# Tuning a nanobody against the UPF0235 protein DCW68_06425

The target is the UPF0235 protein DCW68_06425 from Alphaproteobacteria.

Target sequence: MMFTPTNNGLRFMVKLTPKGRKNALCGTISSPEGGEILKASVTAAPEDGKANEALIRLLSDSWDIPRATFCLTSGATSRLKGLFISGNPQALIGQAEGWPKISPGSKRK

Starting nanobody, numbered sequentially rather than by an antibody scheme: QVQLQESGGGLVQPGGSLRLSCAASGSKVSEGVVGWYRQPPGKQREWVATITRSGYTMYADSVKGRFAISRDNAKNTVYLQMNDLKPEDTAVYYCNAYIKRRLSWGQGTQVTVSS

All structures and outcomes here come from computation, not from experiment.

## The CDR3 base and the CDR2 strand

What does the binder mutation N96->E do to binding?

Prediction: Binding is enhanced. Like the asparagine, E96 in CDR3 hydrogen-bonds to the target's N88, while binder Y98 loses contact with target Q95. The longer, charged side chain may make a better hydrogen-bond acceptor. This variant becomes the parent, the design that subsequent mutations build on.

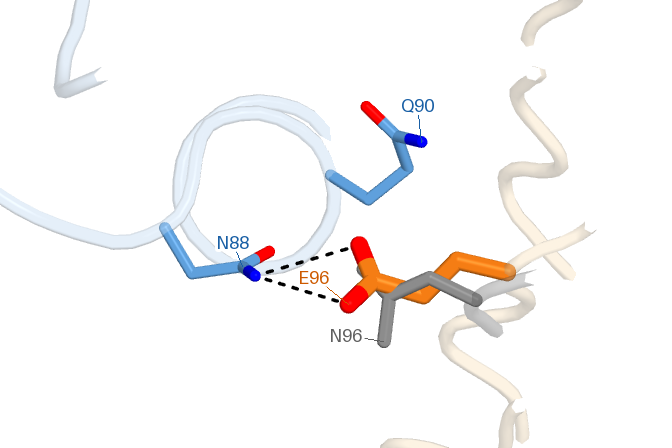
N96->E beside target N88 and Q90, with the old side chain gray, the new one orange and target residues blue. Dashes in these pictures mark polar contacts in a single prediction; some don't hold up in repeat predictions, and the text doesn't count them.

Could M58->W, in CDR2, cost the binder some of its grip?

Prediction: Yes, the grip loosens. Methionine lies against target M1, P5 and I93. Tryptophan keeps these contacts, reaches target F3 and hydrogen-bonds to its backbone. The added contacts do not explain the decline, though flexible methionine may fit more comfortably. M58 stays.

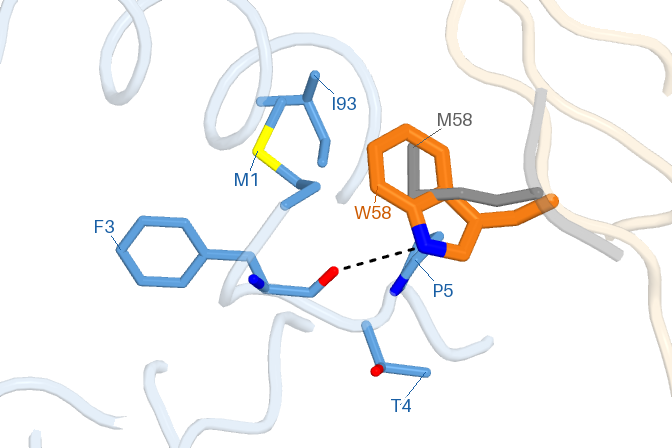
M58->W with target M1, F3, T4, P5 and I93.

## Around the target's Q90

Does G35->D, in CDR1, reduce how well the binder holds on?

Prediction: Yes, the hold is greatly reduced. Glycine only grazes target Q90. With aspartate, the binder adopts a different pose, where D35 forms a salt bridge with target R67. The original pose probably lacks room for the side chain, so G35 is kept.

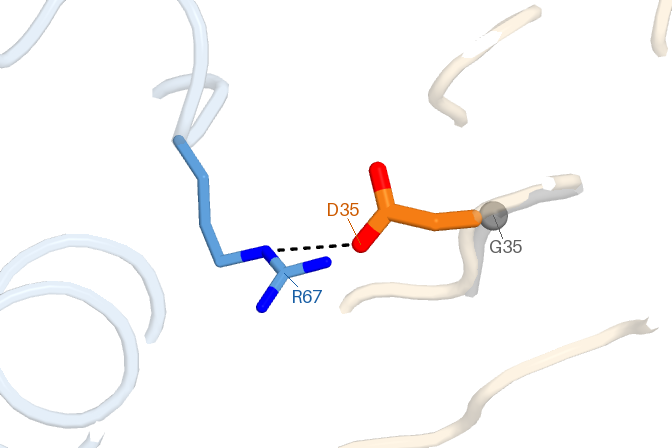
G35->D with target R67, the old binder laid onto the new pose.

Does Y98->F, in CDR3, improve affinity?

Prediction: No, affinity drops. Both rings rest on Q90, A91 and G94 of the target helix, and binder E96 gains contact with Q90. The tyrosine hydroxyl seems to help, though no lost hydrogen bond explains why. Y98 remains.

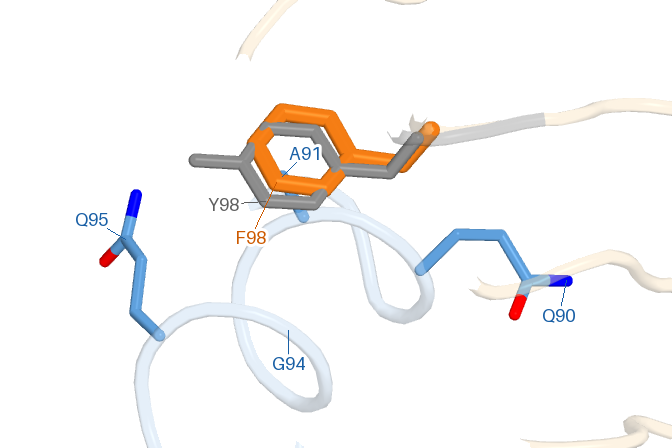
Y98->F with target Q90, A91, G94 and Q95.

How does G35->Q affect binding?

Prediction: Binding is sharply reduced. In place of glycine's light touch on target Q90, no reliable pose emerges. Glutamine is neutral, which suggests that size is a problem here even without charge. The parent is unchanged.

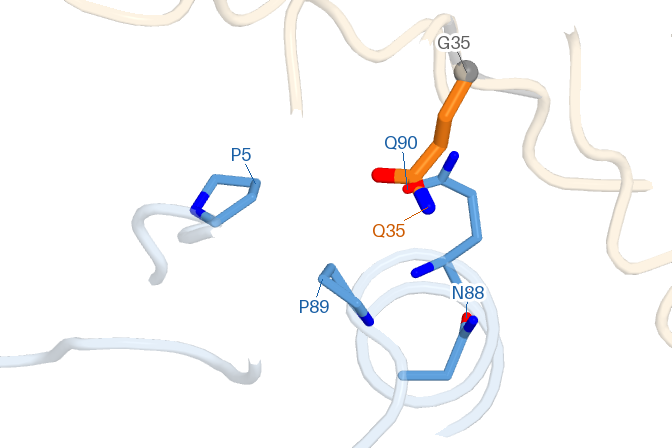
G35->Q laid onto the earlier design's pose, with target P5, N88, P89 and Q90.

## Along CDR2 and CDR1

Could T52->V, in CDR2, weaken the grip?

Prediction: Yes, the grip weakens. Threonine skims target M1, I93 and E97. Valine settles against M1, but binder M58 loses contact with target I93. Since the two side chains are similar in shape, the hydroxyl may matter. T52 stays.

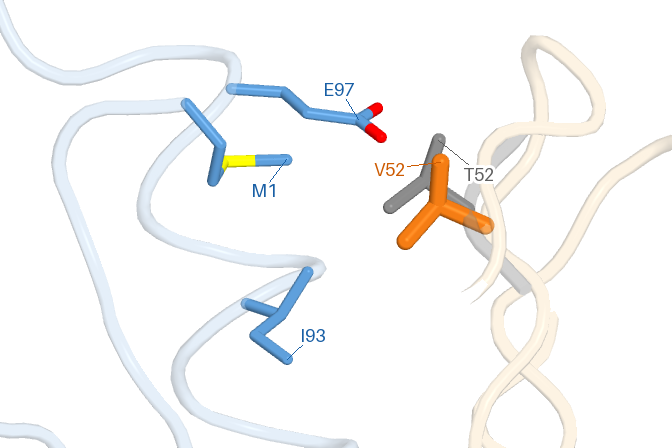
T52->V with target M1, I93 and E97.

Does T50->I, also in CDR2, reduce the binder's hold?

Prediction: No, the hold becomes firmer. Threonine's hydrogen bond to target Q90 gives way to isoleucine packing against P5, P89 and Q90. Binder E96 also gains contact with Q90, and Y98 regains target Q95. Covering the nonpolar proline rings appears to be worth more than the hydrogen bond. This variant is the new parent.

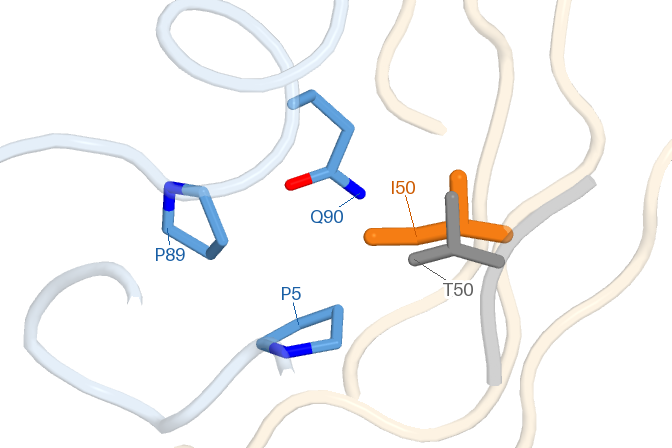
T50->I with target P5, P89 and Q90.

Does K28->L, in CDR1, raise affinity?

Prediction: No, affinity is about steady. Neither lysine nor leucine makes lasting contact with the target, which is probably why removing the charge matters little. K28 is retained.

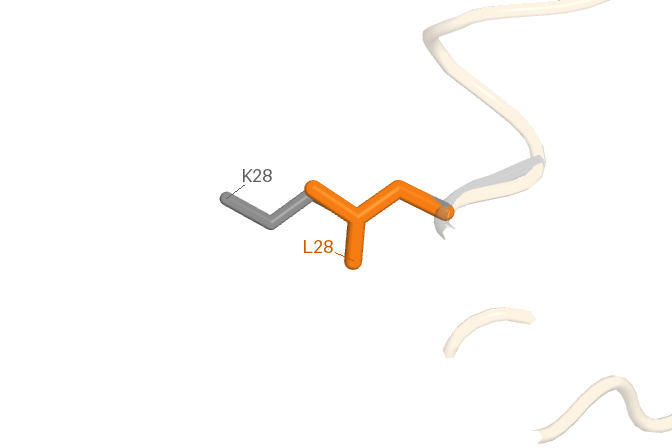
K28->L, with no target residue close enough to be drawn.

## The loops facing the target's helix

What is the consequence of L103->R, in CDR3, for binding?

Prediction: Binding is much reduced. Leucine leans on target N88. Arginine touches both N88 and A91, and the binder's framework Y37 gains a hydrogen bond to N88. These gains do not account for the result, but confining a charged group at the interface may be costly. L103 stays.

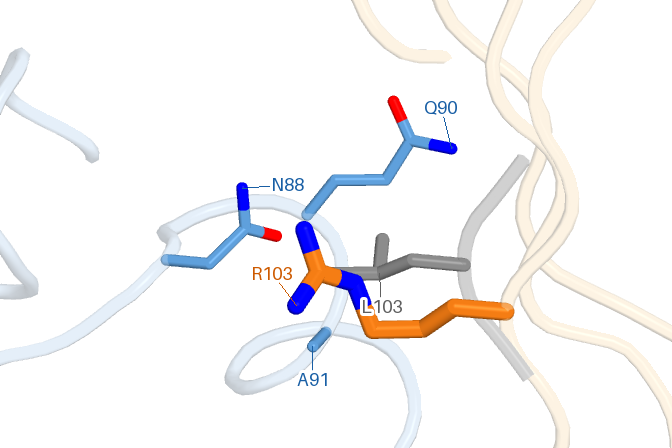
L103->R with target N88, Q90 and A91.

Could G35->L cost the binder some grip?

Prediction: Yes, the grip loosens greatly. Leucine presses on target Q90, which glycine only brushed, and binder L103 now meets Q90 too. However, binder I50 loses target P89 and Q90. Acidic, neutral polar and hydrophobic replacements all fare badly, suggesting that Q90 needs the space glycine leaves. G35 is kept.

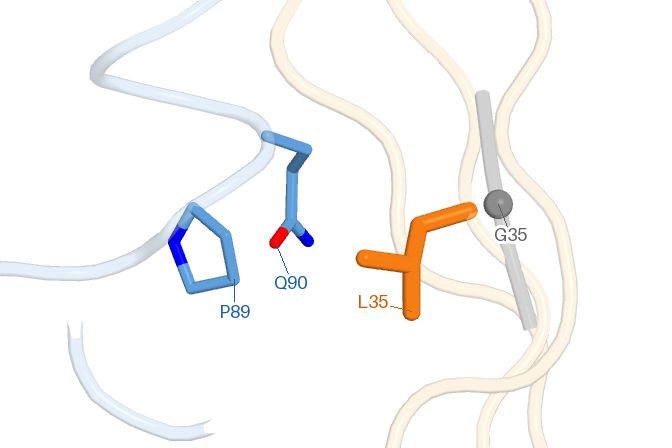
G35->L with target P89 and Q90.

Does T52->L lessen the hold on the target?

Prediction: Yes, the hold is far weaker. Leucine trades threonine's faint contacts for packing against target I93, while binder I50 loses target P89 and Q90. As with valine, a nonpolar side chain gains a contact while a neighbour loses out, so a small polar residue seems to suit this spot. The parent stands.

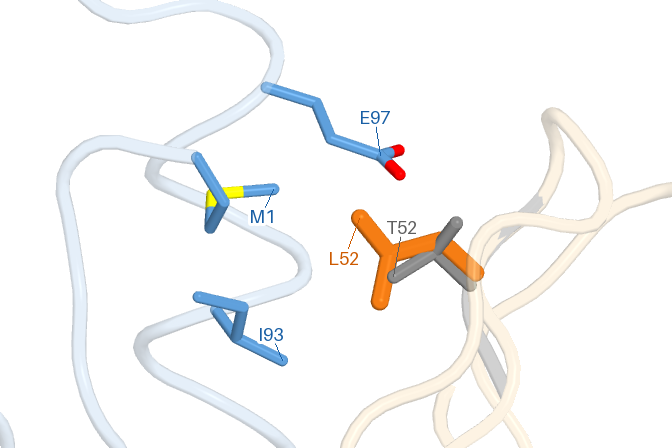
T52->L with target M1, I93 and E97.

Does V33->W, in CDR1, improve affinity?

Prediction: No, affinity drops steeply. Valine nestles against Q90, I93 and G94 on the target helix, whereas tryptophan yields no dependable pose. Its large ring is probably too bulky for so close a fit. V33 remains.

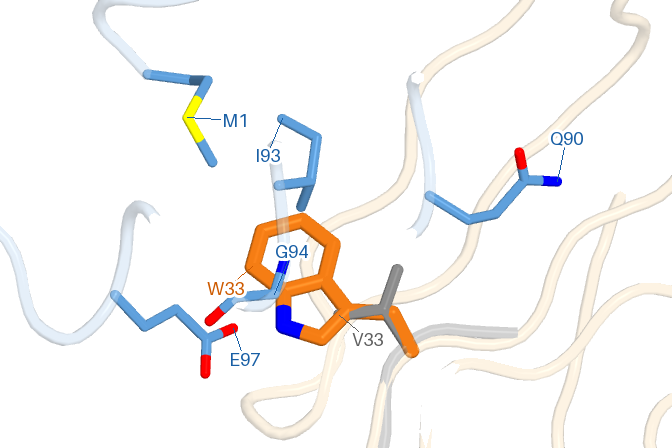
V33->W laid onto the earlier design's pose, with target M1, Q90, I93, G94 and E97.

## CDR1 and CDR3 beside the target's Q90 and G94

How does V34->S, in CDR1, change binding?

Prediction: Binding is enhanced. Valine has no consistent target contact, and serine scarcely reaches Q90. Elsewhere, backbone hydrogen bonds appear between binder V33 and target Q90 and between binder R53 and target E97, although I50 loses target P89. The benefit is probably indirect, with the smaller residue letting the loops settle against the helix. This variant becomes the parent.

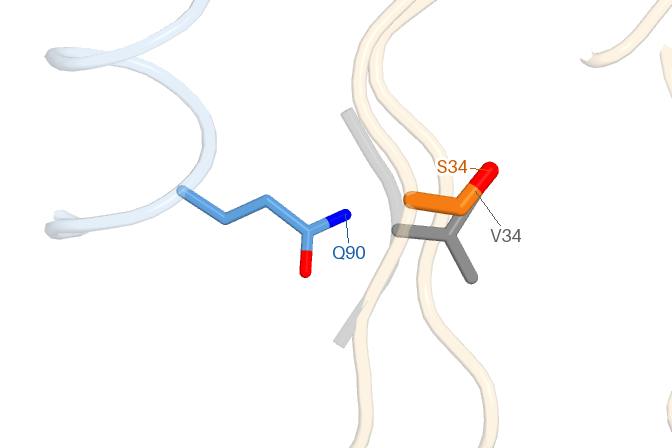
V34->S with target Q90.

Could Y98->S loosen the binder's grip?

Prediction: Yes, the grip is much looser. Tyrosine covers target A91, G94 and Q95, but serine only grazes Q90 and A91. A new contact between binder Y37 and target Q90 does not compensate. A hydroxyl without the ring seems insufficient, and Y98 stays.

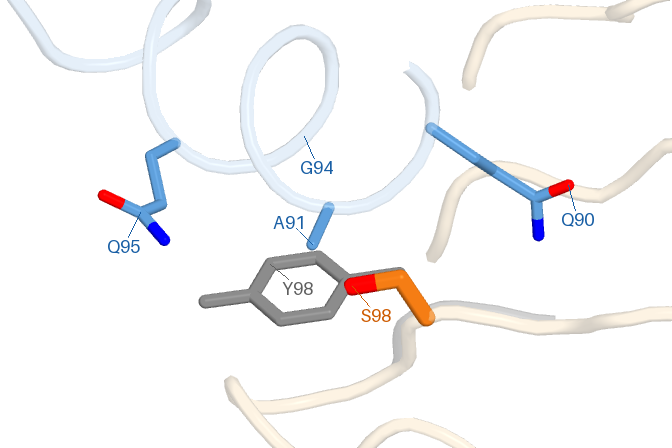
Y98->S with target Q90, A91, G94 and Q95.

Does V33->T reduce how well the binder holds on?

Prediction: No, the hold is essentially unaffected. Threonine keeps the backbone hydrogen bond to target Q90 but loses valine's packing on Q90, I93 and G94. The salt bridge from binder R53 to target E97 also disappears. These losses would suggest a decline, but keeping valine's size and the backbone bond may be enough. V33 is retained.

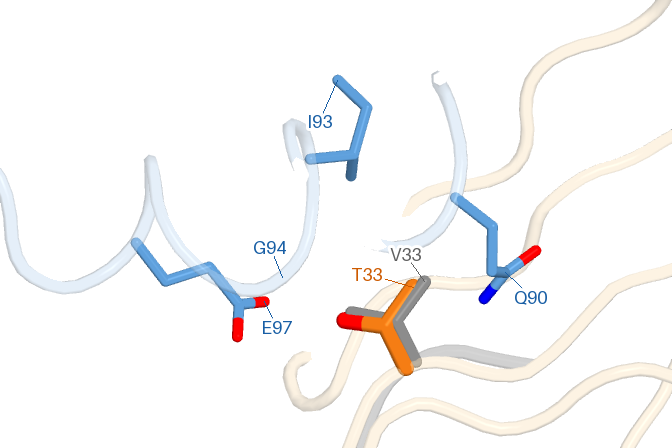
V33->T with target Q90, I93, G94 and E97.

Does Y98->M improve affinity?

Prediction: No, affinity falls sharply. Of tyrosine's partners, target A91, G94 and Q95, methionine keeps only A91. Binder W47 gains target P89, but V33 loses its packing on Q90, G35 its backbone hydrogen bond to Q90, and L103 its contact with N88. A flat ring seems to cover this shallow surface better and steady the neighbouring contacts. Y98 is kept.

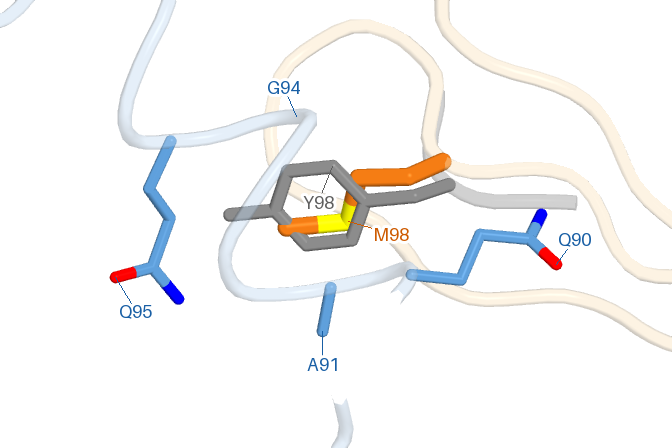
Y98->M with target Q90, A91, G94 and Q95.

## What the target wants from a binder

The best design carries V34->S, T50->I and N96->E. It has a confidently modelled interface and is predicted to bind far better than the starting nanobody.

Final sequence: QVQLQESGGGLVQPGGSLRLSCAASGSKVSEGVSGWYRQPPGKQREWVAIITRSGYTMYADSVKGRFAISRDNAKNTVYLQMNDLKPEDTAVYYCEAYIKRRLSWGQGTQVTVSS

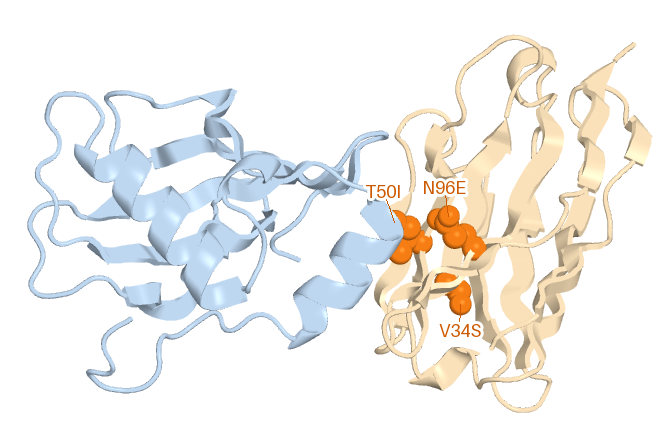
The whole final complex, with the target pale blue, the binder pale orange and side chains that differ from the start as orange spheres.

The predictions favor a close fit around the target's Q90, which forms backbone hydrogen bonds with binder V33, G35 and E96. They favor glycine at binder position 35, a compact valine or threonine at 33 and serine at 34.

For packing, they favor isoleucine at 50 and methionine at 58, both against target P5 and I93. Tyrosine is preferred at 98, over target A91, G94 and Q95, as is threonine at 52. Beside target N88, they favor glutamate at 96 and leucine at 103.

Binder W47 against target P5, T6 and N7, Y56 against M1, and R53 paired with E97 complete the modelled interface, though none was varied.

The predictions argue against adding a side chain at 35, tryptophan at 33 or 58, valine or leucine at 52, arginine at 103 and removing the ring at 98. Extra contacts alone are a poor guide to predicted affinity against this target.